# Binder edits against a bacterial Knr4/Smi1-like domain-containing protein

A single histidine stood out on a loop of the target, a bacterial Knr4/Smi1-like domain-containing protein, amid a surface of acidic, aromatic and small residues. The starting design was a 63-residue minibinder.

Target sequence: MNWVDKLQELGVTPLEGDQFSPLSEDELERLENSVGVAFPDDYRTFLRQFGACDLEEYAVILTEDGSIAPGSFFGDDLAGALNDFSERLPRLVIPINDDGAGNLICISLRPDCFGAICFQSHSVGWDDSLGDEDAAKSATLIRVAPDFGSFICKLVLE

Starting binder sequence: MYLSKREREAIYEILEGMTEEERKELVERLKRRVDETGDPRLYELYLFVEGATYYRPYRAARR

Computed backbone of the complex, before any changes:
Amino acid sequence: MNWVDKLQELGVTPLEGDQFSPLSEDELERLENSVGVAFPDDYRTFLRQFGACDLEEYAVILTEDGSIAPGSFFGDDLAGALNDFSERLPRLVIPINDDGAGNLICISLRPDCFGAICFQSHSVGWDDSLGDEDAAKSATLIRVAPDFGSFICKLVLE
Amino acid sequence: MYLSKREREAIYEILEGMTEEERKELVERLKRRVDETGDPRLYELYLFVEGATYYRPYRAARR
Repeated sequence: MNWVDKLQELGVTPLEGDQFSPLSEDELERLENSVGVAFPDDYRTFLRQFGACDLEEYAVILTEDGSIAPGSFFGDDLAGALNDFSERLPRLVIPINDDGAGNLICISLRPDCFGAICFQSHSVGWDDSLGDEDAAKSATLIRVAPDFGSFICKLVLE
Repeated sequence: MYLSKREREAIYEILEGMTEEERKELVERLKRRVDETGDPRLYELYLFVEGATYYRPYRAARR
């Protein structure tokens, strides 16, 4: 099952109204230009097909410490989210999903882990007293999946 | 963070019926109970309510 089929199985639904509001190619290119890096192909496809959306079914990714449940995916509001969350995330890591309780699911645009999906709890702080704030912020992230498609396919109904 | 979808929706509904000051008081009360009991399930609830109260997402949470 590909990740688009999985999203539909999980009840992907428009965030507002009864129609999805996917990003245009122009909107997507403006976002990529503002970050300075093209987004991974599967995430681009997601933004071009769905945009801001929820999952009707309760789905989680199981971890050693418990489970991570996605909330709402950003879409037309992603530019604002990039700005609002820039101070808490390391460079070239962007928010893609807001779980409703102050936590973020993110996608890495960094060359060494391009496309990787990570999770940041609001309860984990960082200490930049050693002069490497970017490394300190990176340490707040938990690796969840190697790419967006894999992240979606790892979701299980609870 | 181990709250079911039904539990999350119920908690959001309760929080939306409260003022901001009431939500902050609830966070403080939950923190005190966690400190008193050490209950890991209560700690998960506390983190969820604290996050929803102080770290509210860019747009309001959806069901």

All structures were modeled, and the effects on binding are estimates that have not been tested experimentally. Each variant was built on and compared with the working design, the best obtained up to that point. Edits always refer to the binder.

## p.Lys5Val + p.Leu47Phe + p.Gly51Ile + p.Arg59Tyr

These edits fell in helix 1 (Lys5), helix 3 (Leu47, Gly51) and a loop (Arg59). The starting design had no reliable placement on the target, so their contacts were unknown. The edited binder was predicted to bind more loosely and was dropped. It also lacked a defined pose, leaving the decline unexplained.

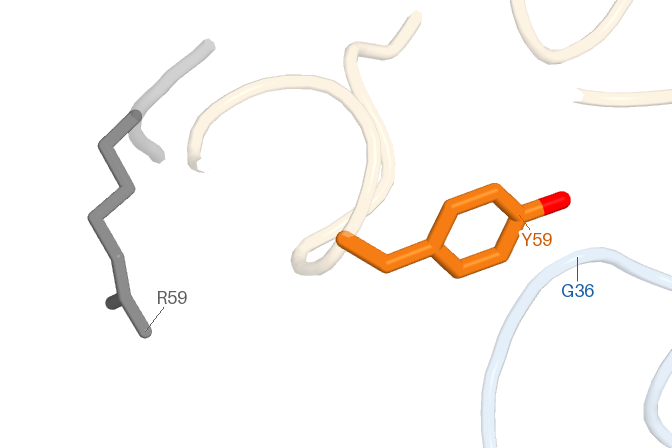
Overlay of p.Arg59Tyr near target Gly36, with the old side chain gray, the new one orange and the target blue. These views use one predicted model apiece and draw its polar contacts as dashes; only those that persist from model to model count as bonds in the text.

## p.Ile11Leu + p.Tyr58Arg

Neither binder Ile11 in helix 1 nor binder Tyr58 in a loop had assignable contacts. The variant probably bound about equally, according to the model. Its placement remained uncertain, and the starting design was retained.

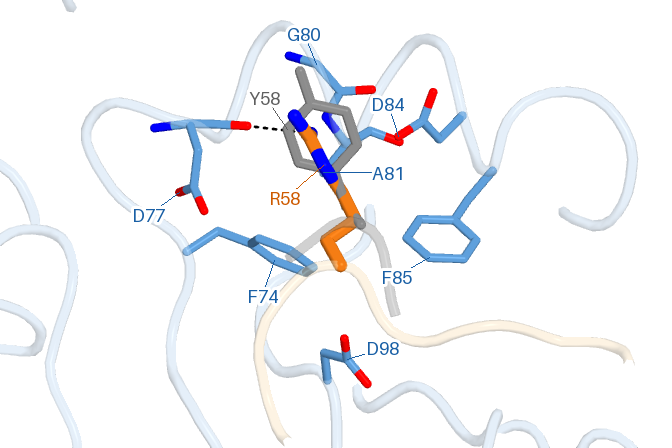
Binder p.Tyr58Arg with target Phe74, Asp77, Asp84, Phe85 and Asp98.

## p.Pro57Ala + p.Tyr58Arg

These adjacent loop residues likewise had no known partners. The variant showed essentially unchanged predicted binding. Removing the proline constraint and adding a positive charge yielded no dependable pose, and neither edit was kept.

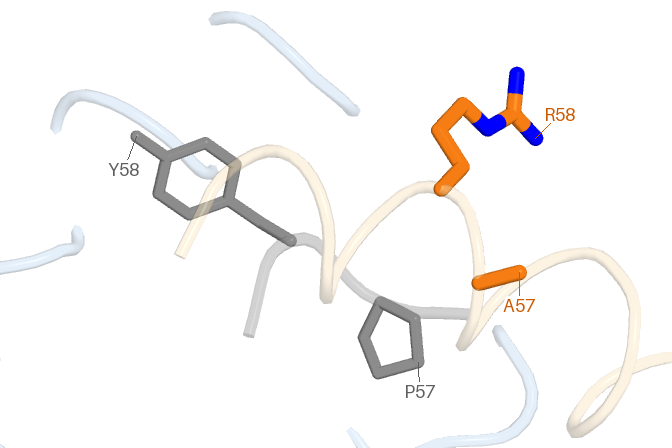
Overlay of p.Pro57Ala + p.Tyr58Arg, with no target residue close enough to draw.

## p.Tyr2Ser + p.Tyr12Leu + p.Phe48Val + p.Arg62Lys

Aromatic residues were replaced in the N-terminal loop, helix 1 and helix 3, along with a tail arginine; none had established contacts. This binder was predicted to bind far more tightly and became the working design.

A defined pose emerged. Binder Leu12 rested on target Gly100 and Val48 grazed target Ala101, while Ser2 and Lys62 had no persistent partners. Smaller side chains may have let the helices approach this glycine-rich loop, although no single edit could be credited.

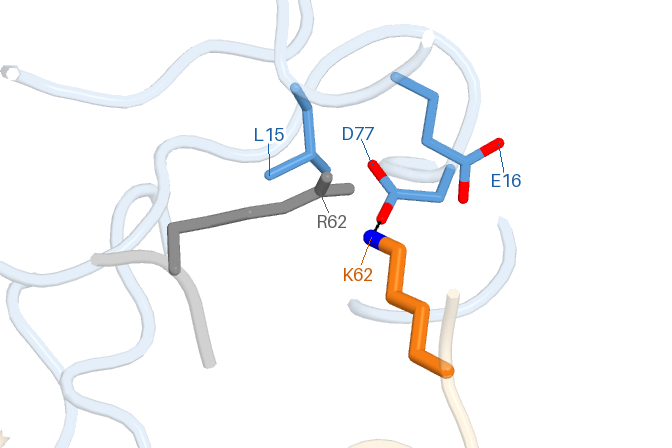
Overlay of p.Arg62Lys near target Leu15, Glu16 and Asp77.

## p.Leu12Phe + p.Glu50Ala

Binder Leu12 lay against target Gly100, and Glu50 in helix 3 hydrogen-bonded to target His122. The variant probably bound much worse in the model and was discarded. No reliable pose remained. The ring may have crowded the target loop, and alanine could not supply the side-chain hydrogen bond; either could have contributed.

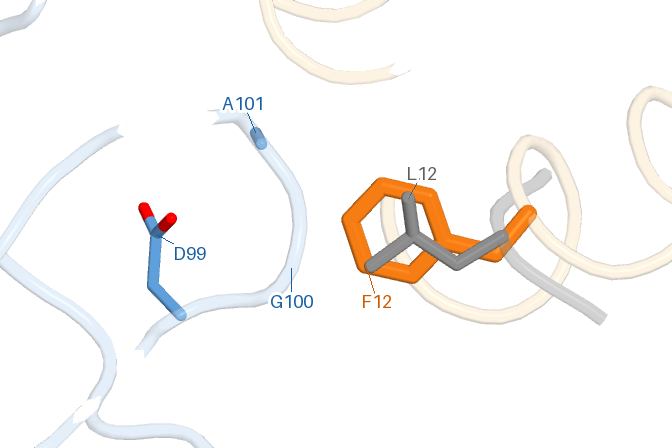
Binder p.Leu12Phe beside target Asp99, Gly100 and Ala101.

## p.Glu50Asp + p.Lys62Leu

Binder Glu50 bonded to target His122, whereas Lys62 had no lasting contact. The variant showed poorer predicted binding and was not kept.

Asp50 preserved the hydrogen bond, and Leu62 remained unengaged. The binder gained contacts with target His122, Gly100 and Asp77, but its Lys5 left target Val60. The shorter acid may have required a less favorable fit, though the contacts did not clearly explain the decline.

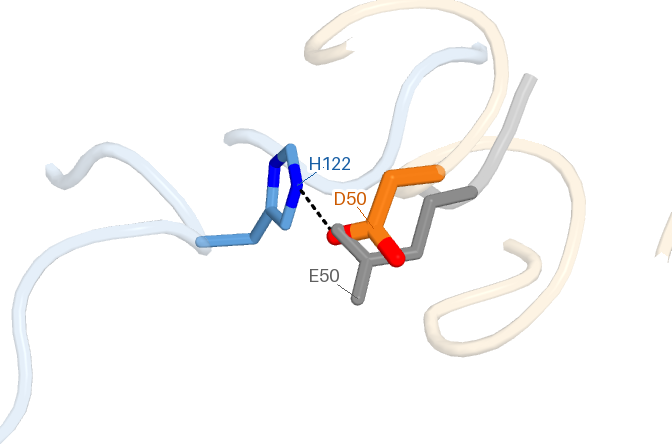
Binder p.Glu50Asp beside target His122.

## p.Lys5Met + p.Arg6Leu + p.Glu50Asp

Binder Lys5 packed against target Tyr58, Val60 and Ala69 and hydrogen-bonded to the backbone of target Ala59 and Pro70. Binder Arg6 also touched target Tyr58, both basic residues bonded through their backbones to target Glu158, and Glu50 engaged target His122.

Predicted binding was far looser, and the edits were rejected. The pose became undefined. Because Asp50 had previously been compatible with a pose, the helix 1 edits were plausible contributors; methionine notably lacks lysine's hydrogen-bond-donating amine.

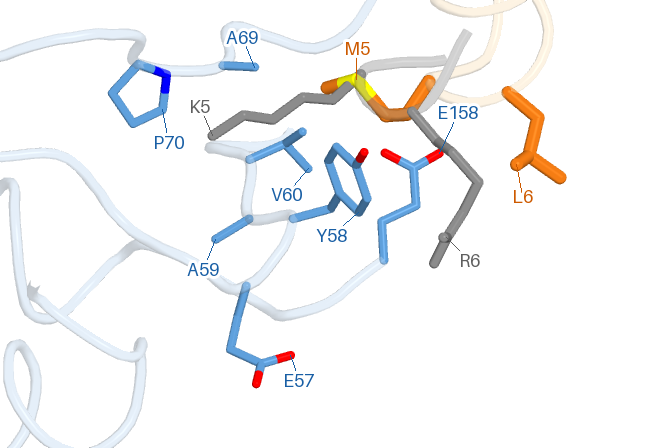
Binder p.Lys5Met + p.Arg6Leu near target Tyr58, Val60, Ala69, Pro70 and Glu158.

## p.Arg6Glu + p.Tyr55Phe + p.Arg56Ile + p.Tyr58Arg

Binder Arg6 contacted target Tyr58 and Glu158. In the binder's C-terminal loop, Tyr55 lay on target His122, Arg56 formed a salt bridge with target Asp98, and Tyr58 touched target Asp84 and Phe85. The variant probably bound worse, as modeled, and was set aside.

Binder Glu6 and Phe55 preserved their packing, but the bond to target Glu158 and the salt bridge disappeared. Ile56 only brushed target Gly100 and Gly102, Arg58 found no stable partner, and Lys5 lost target Val60. Reduced charge complementarity with this acidic surface was a plausible cause.

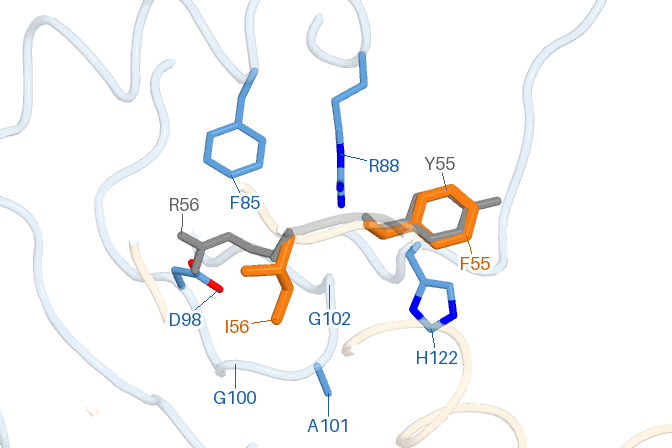
Binder p.Tyr55Phe + p.Arg56Ile near target Asp98, Gly100, Gly102 and His122.

## p.Ser4Thr + p.Glu9Asp

Binder Ser4, just before helix 1, scarcely reached target Glu158, while Glu9 within the helix lay against target Tyr58. The variant showed better predicted binding and became the working design.

Thr4 now packed against target Glu158, perhaps through its added methyl group, and Asp9 maintained the tyrosine contact. Binder Leu47 and Pro57 also gained contacts with target Ser123 and Asp98, respectively, suggesting a closer overall fit.

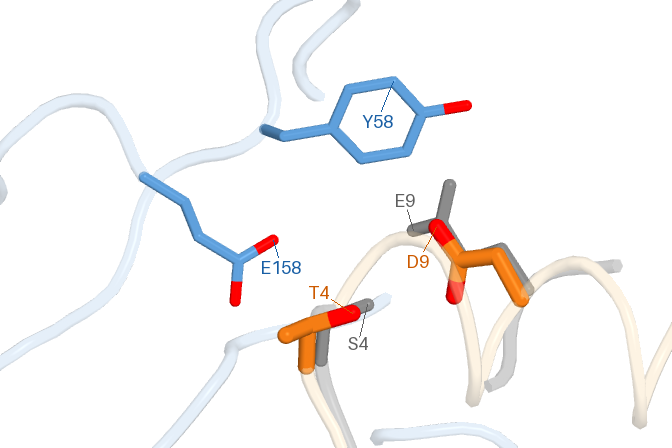
Binder p.Ser4Thr + p.Glu9Asp beside target Tyr58 and Glu158.

## p.Leu12Tyr + p.Glu50Asn

Binder Leu12 still covered target Gly100, and Glu50 still bonded to target His122. The edited binder was predicted to bind far more loosely and was dropped. It had no trustworthy pose. As with p.Leu12Phe + p.Glu50Ala, a ring at position 12 accompanied loss of the acid at 50, so crowding and charge effects could not be separated.

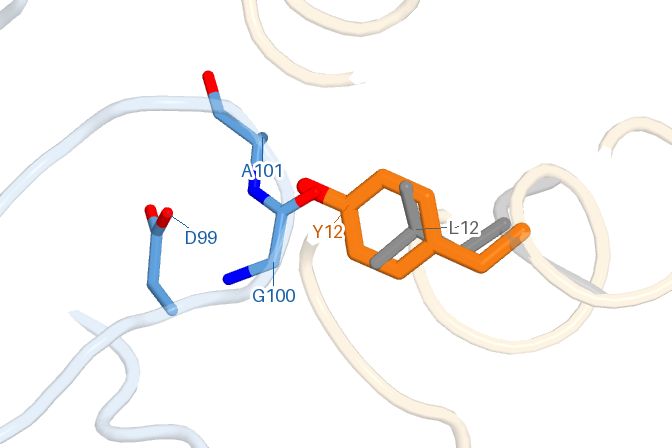
Overlay of p.Leu12Tyr near target Asp99, Gly100 and Ala101.

## p.Tyr55His + p.Pro57Tyr + p.Arg63Tyr

Binder Tyr55 touched target Gly102 and His122, and Pro57 touched target Phe85 and Asp98. The terminal Arg63 lay on target Leu15 and paired with target Asp77. The variant probably bound about equally in the model, so the working design stood.

His55 retained its neighbors. Tyr57 spread across a patch including target Phe74, Asp77, Asp84 and Phe85 and made a backbone hydrogen bond to target Asp98, while Tyr63 disengaged. The added packing may have been offset by the lost salt bridge.

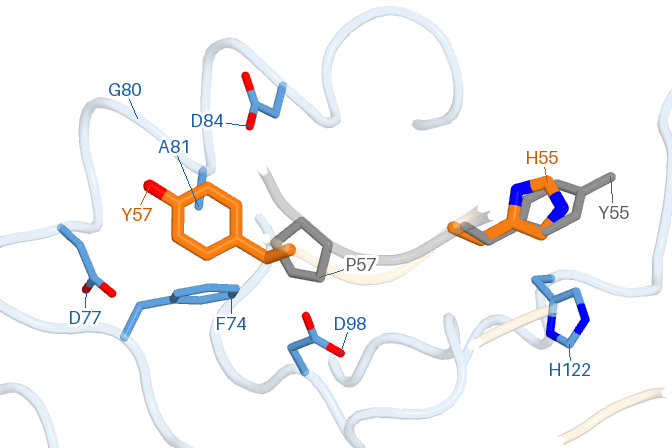
Binder p.Tyr55His + p.Pro57Tyr near target Phe74, Asp77, Asp84, Asp98 and His122.

## p.Ser2Glu + p.Pro57Gly + p.Tyr58Arg

Binder Ser2 skimmed target Asp65 and Gly66. Binder Pro57 rested on target Phe85 and Asp98, and binder Tyr58 on target Gly80 and Asp84. The variant showed better predicted binding and was adopted as the working design.

Glu2 packed along target Gly66 and Ser67, hydrogen-bonding to the serine's side chain and backbone. Gly57 made only light contact, but Arg58 formed a salt bridge and a backbone hydrogen bond with target Asp84. Earlier variants containing Arg58 had not improved, so glycine's flexibility may have helped position it; Glu2 could equally have driven the gain.

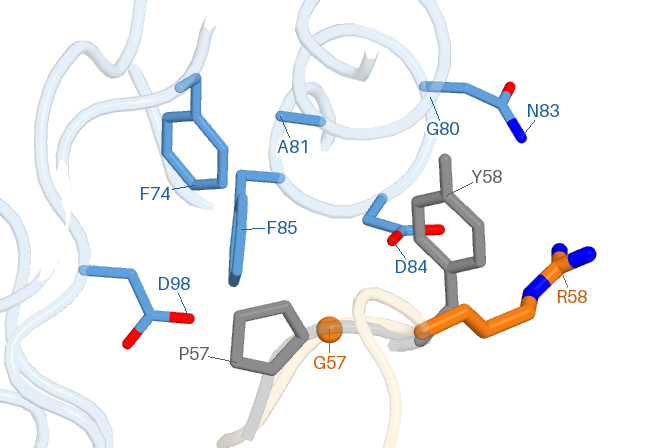
Binder p.Pro57Gly + p.Tyr58Arg near target Phe74, Asp84, Phe85 and Asp98.

## p.Tyr55His + p.Arg56Val

Binder Tyr55 lay on target His122, and Arg56 on target Gly100. Predicted binding was much looser, and the variant was discarded.

The pose shifted. His55 moved to target Ser72, Asp98 and Gly100, and Val56 made no sustained contact. Despite some new contacts elsewhere, binder Glu2 lost interactions with target Gly66 and Ser67, and Thr4 left target Glu158. Since His55 had appeared in a neutral variant, losing Arg56 was the likelier cause, though the surrounding loop had also changed.

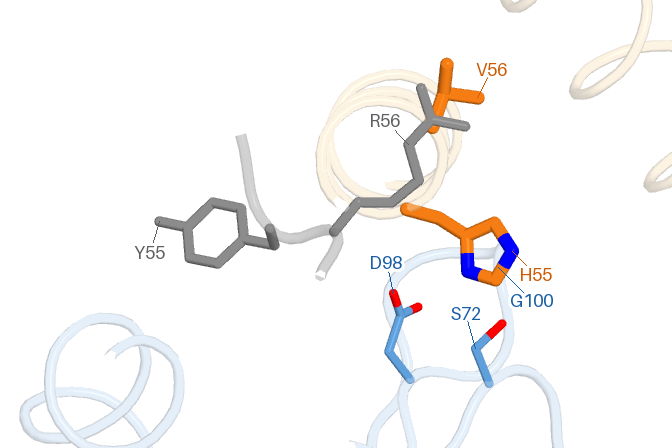
Overlay of p.Tyr55His + p.Arg56Val near target Ser72, Asp98 and Gly100.

## p.Thr4Tyr + p.Lys5Tyr + p.Arg63Trp

Binder Thr4 touched target Glu158, and Arg63 touched target Leu15. Binder Lys5 packed against target Tyr58 and Ala69 and hydrogen-bonded to target Pro70 and Glu158. The variant probably bound worse, as computed, and was not retained.

Tyr5 preserved the packing without the hydrogen bonds, while Tyr4 and Trp63 had no consistent partners. Binder Arg6 and Asp9 also lost interactions. Gains at target Ala101 and His122 apparently did not compensate for loosening the start of helix 1.

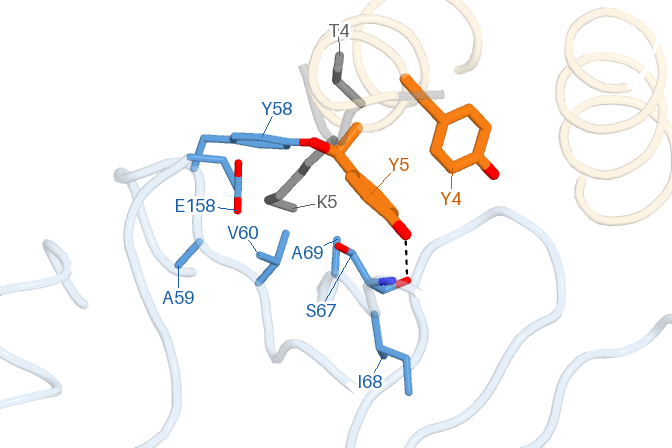
Binder p.Thr4Tyr + p.Lys5Tyr near target Tyr58, Val60, Ala69 and Glu158.

## p.Gly51Trp + p.Tyr55His

Binder Gly51 in helix 3 lightly touched target Ala101, Gly102 and His122, with Tyr55 lying against that histidine. The variant showed far poorer predicted binding and was rejected. No credible pose was found. Tryptophan probably overfilled the space left by glycine, although its effect was not isolated from that of His55.

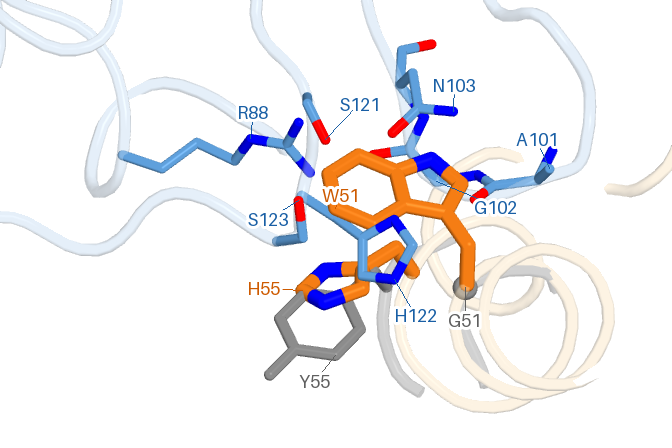
Overlay of p.Gly51Trp + p.Tyr55His near target Ala101, Gly102, His122 and Ser123.

## p.Glu2Lys + p.Arg6Tyr + p.Glu50Phe

Binder Glu2 engaged target Gly66 and Ser67, Arg6 engaged target Tyr58 and Glu158, and Glu50 bonded to target His122. This binder was predicted to bind far more loosely and was dropped.

It adopted a different pose, with Phe50 against target Pro111 and Phe114, and with Lys2 and Tyr6 unengaged. Disrupting several polar anchors at once presumably destabilized the earlier arrangement.

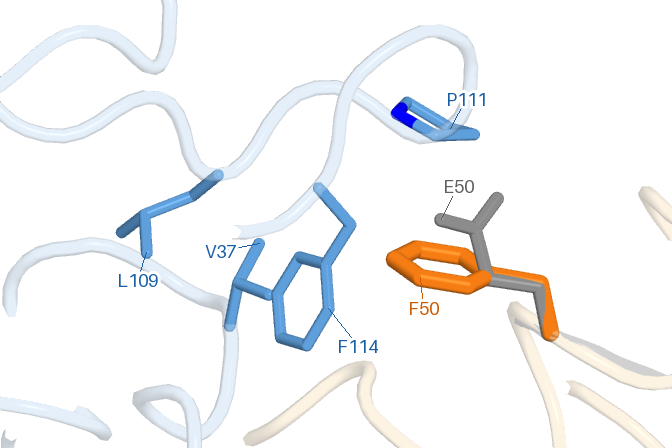
Overlay of p.Glu50Phe near target Val37, Leu109, Pro111 and Phe114.

## The resulting design and the target's preferences

The best design came from p.Ser2Glu + p.Pro57Gly + p.Tyr58Arg, and also carried p.Ser4Thr, p.Glu9Asp, p.Tyr12Leu, p.Phe48Val and p.Arg62Lys. It had a confidently modeled interface and far better predicted binding than the start.

Final binder sequence: MELTKRERDAILEILEGMTEEERKELVERLKRRVDETGDPRLYELYLVVEGATYYRGRRAAKR

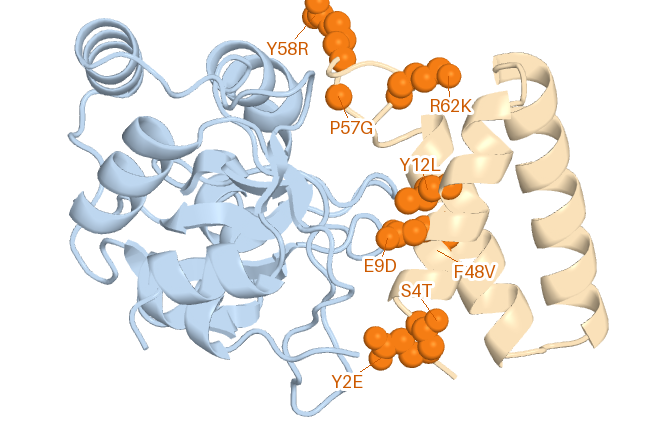
The final complex, with the target pale blue, the binder pale orange and side chains differing from the start as orange spheres.

Although edits were always tested in combination, the predictions favored a consistent arrangement. At the binder's N-terminal end, they favored a hydrogen-bond acceptor, Glu2, at target Ser67 and a compact Thr4 at target Glu158. Long, basic Lys5 and Arg6, together with Asp9, lay against target Tyr58, with the lysine also bonding to the target backbone.

Around target Gly100 to Gly102, the predictions favored modest bulk from binder Leu12, Val48 and Gly51. Target His122 was best served by the full-length acid of binder Glu50 and a ring at position 55. Binder Arg8, Arg58 and Arg59 paired with target Asp99, Asp84 and Asp77, respectively, alongside a flexible Gly57 and with Arg56 on target Gly100.

The changes to avoid, on these predictions, were aromatic bulk at binder positions 12 and 51, shortening or neutralizing Glu50, and replacing Lys5, Arg6 or Arg56 with uncharged or acidic side chains.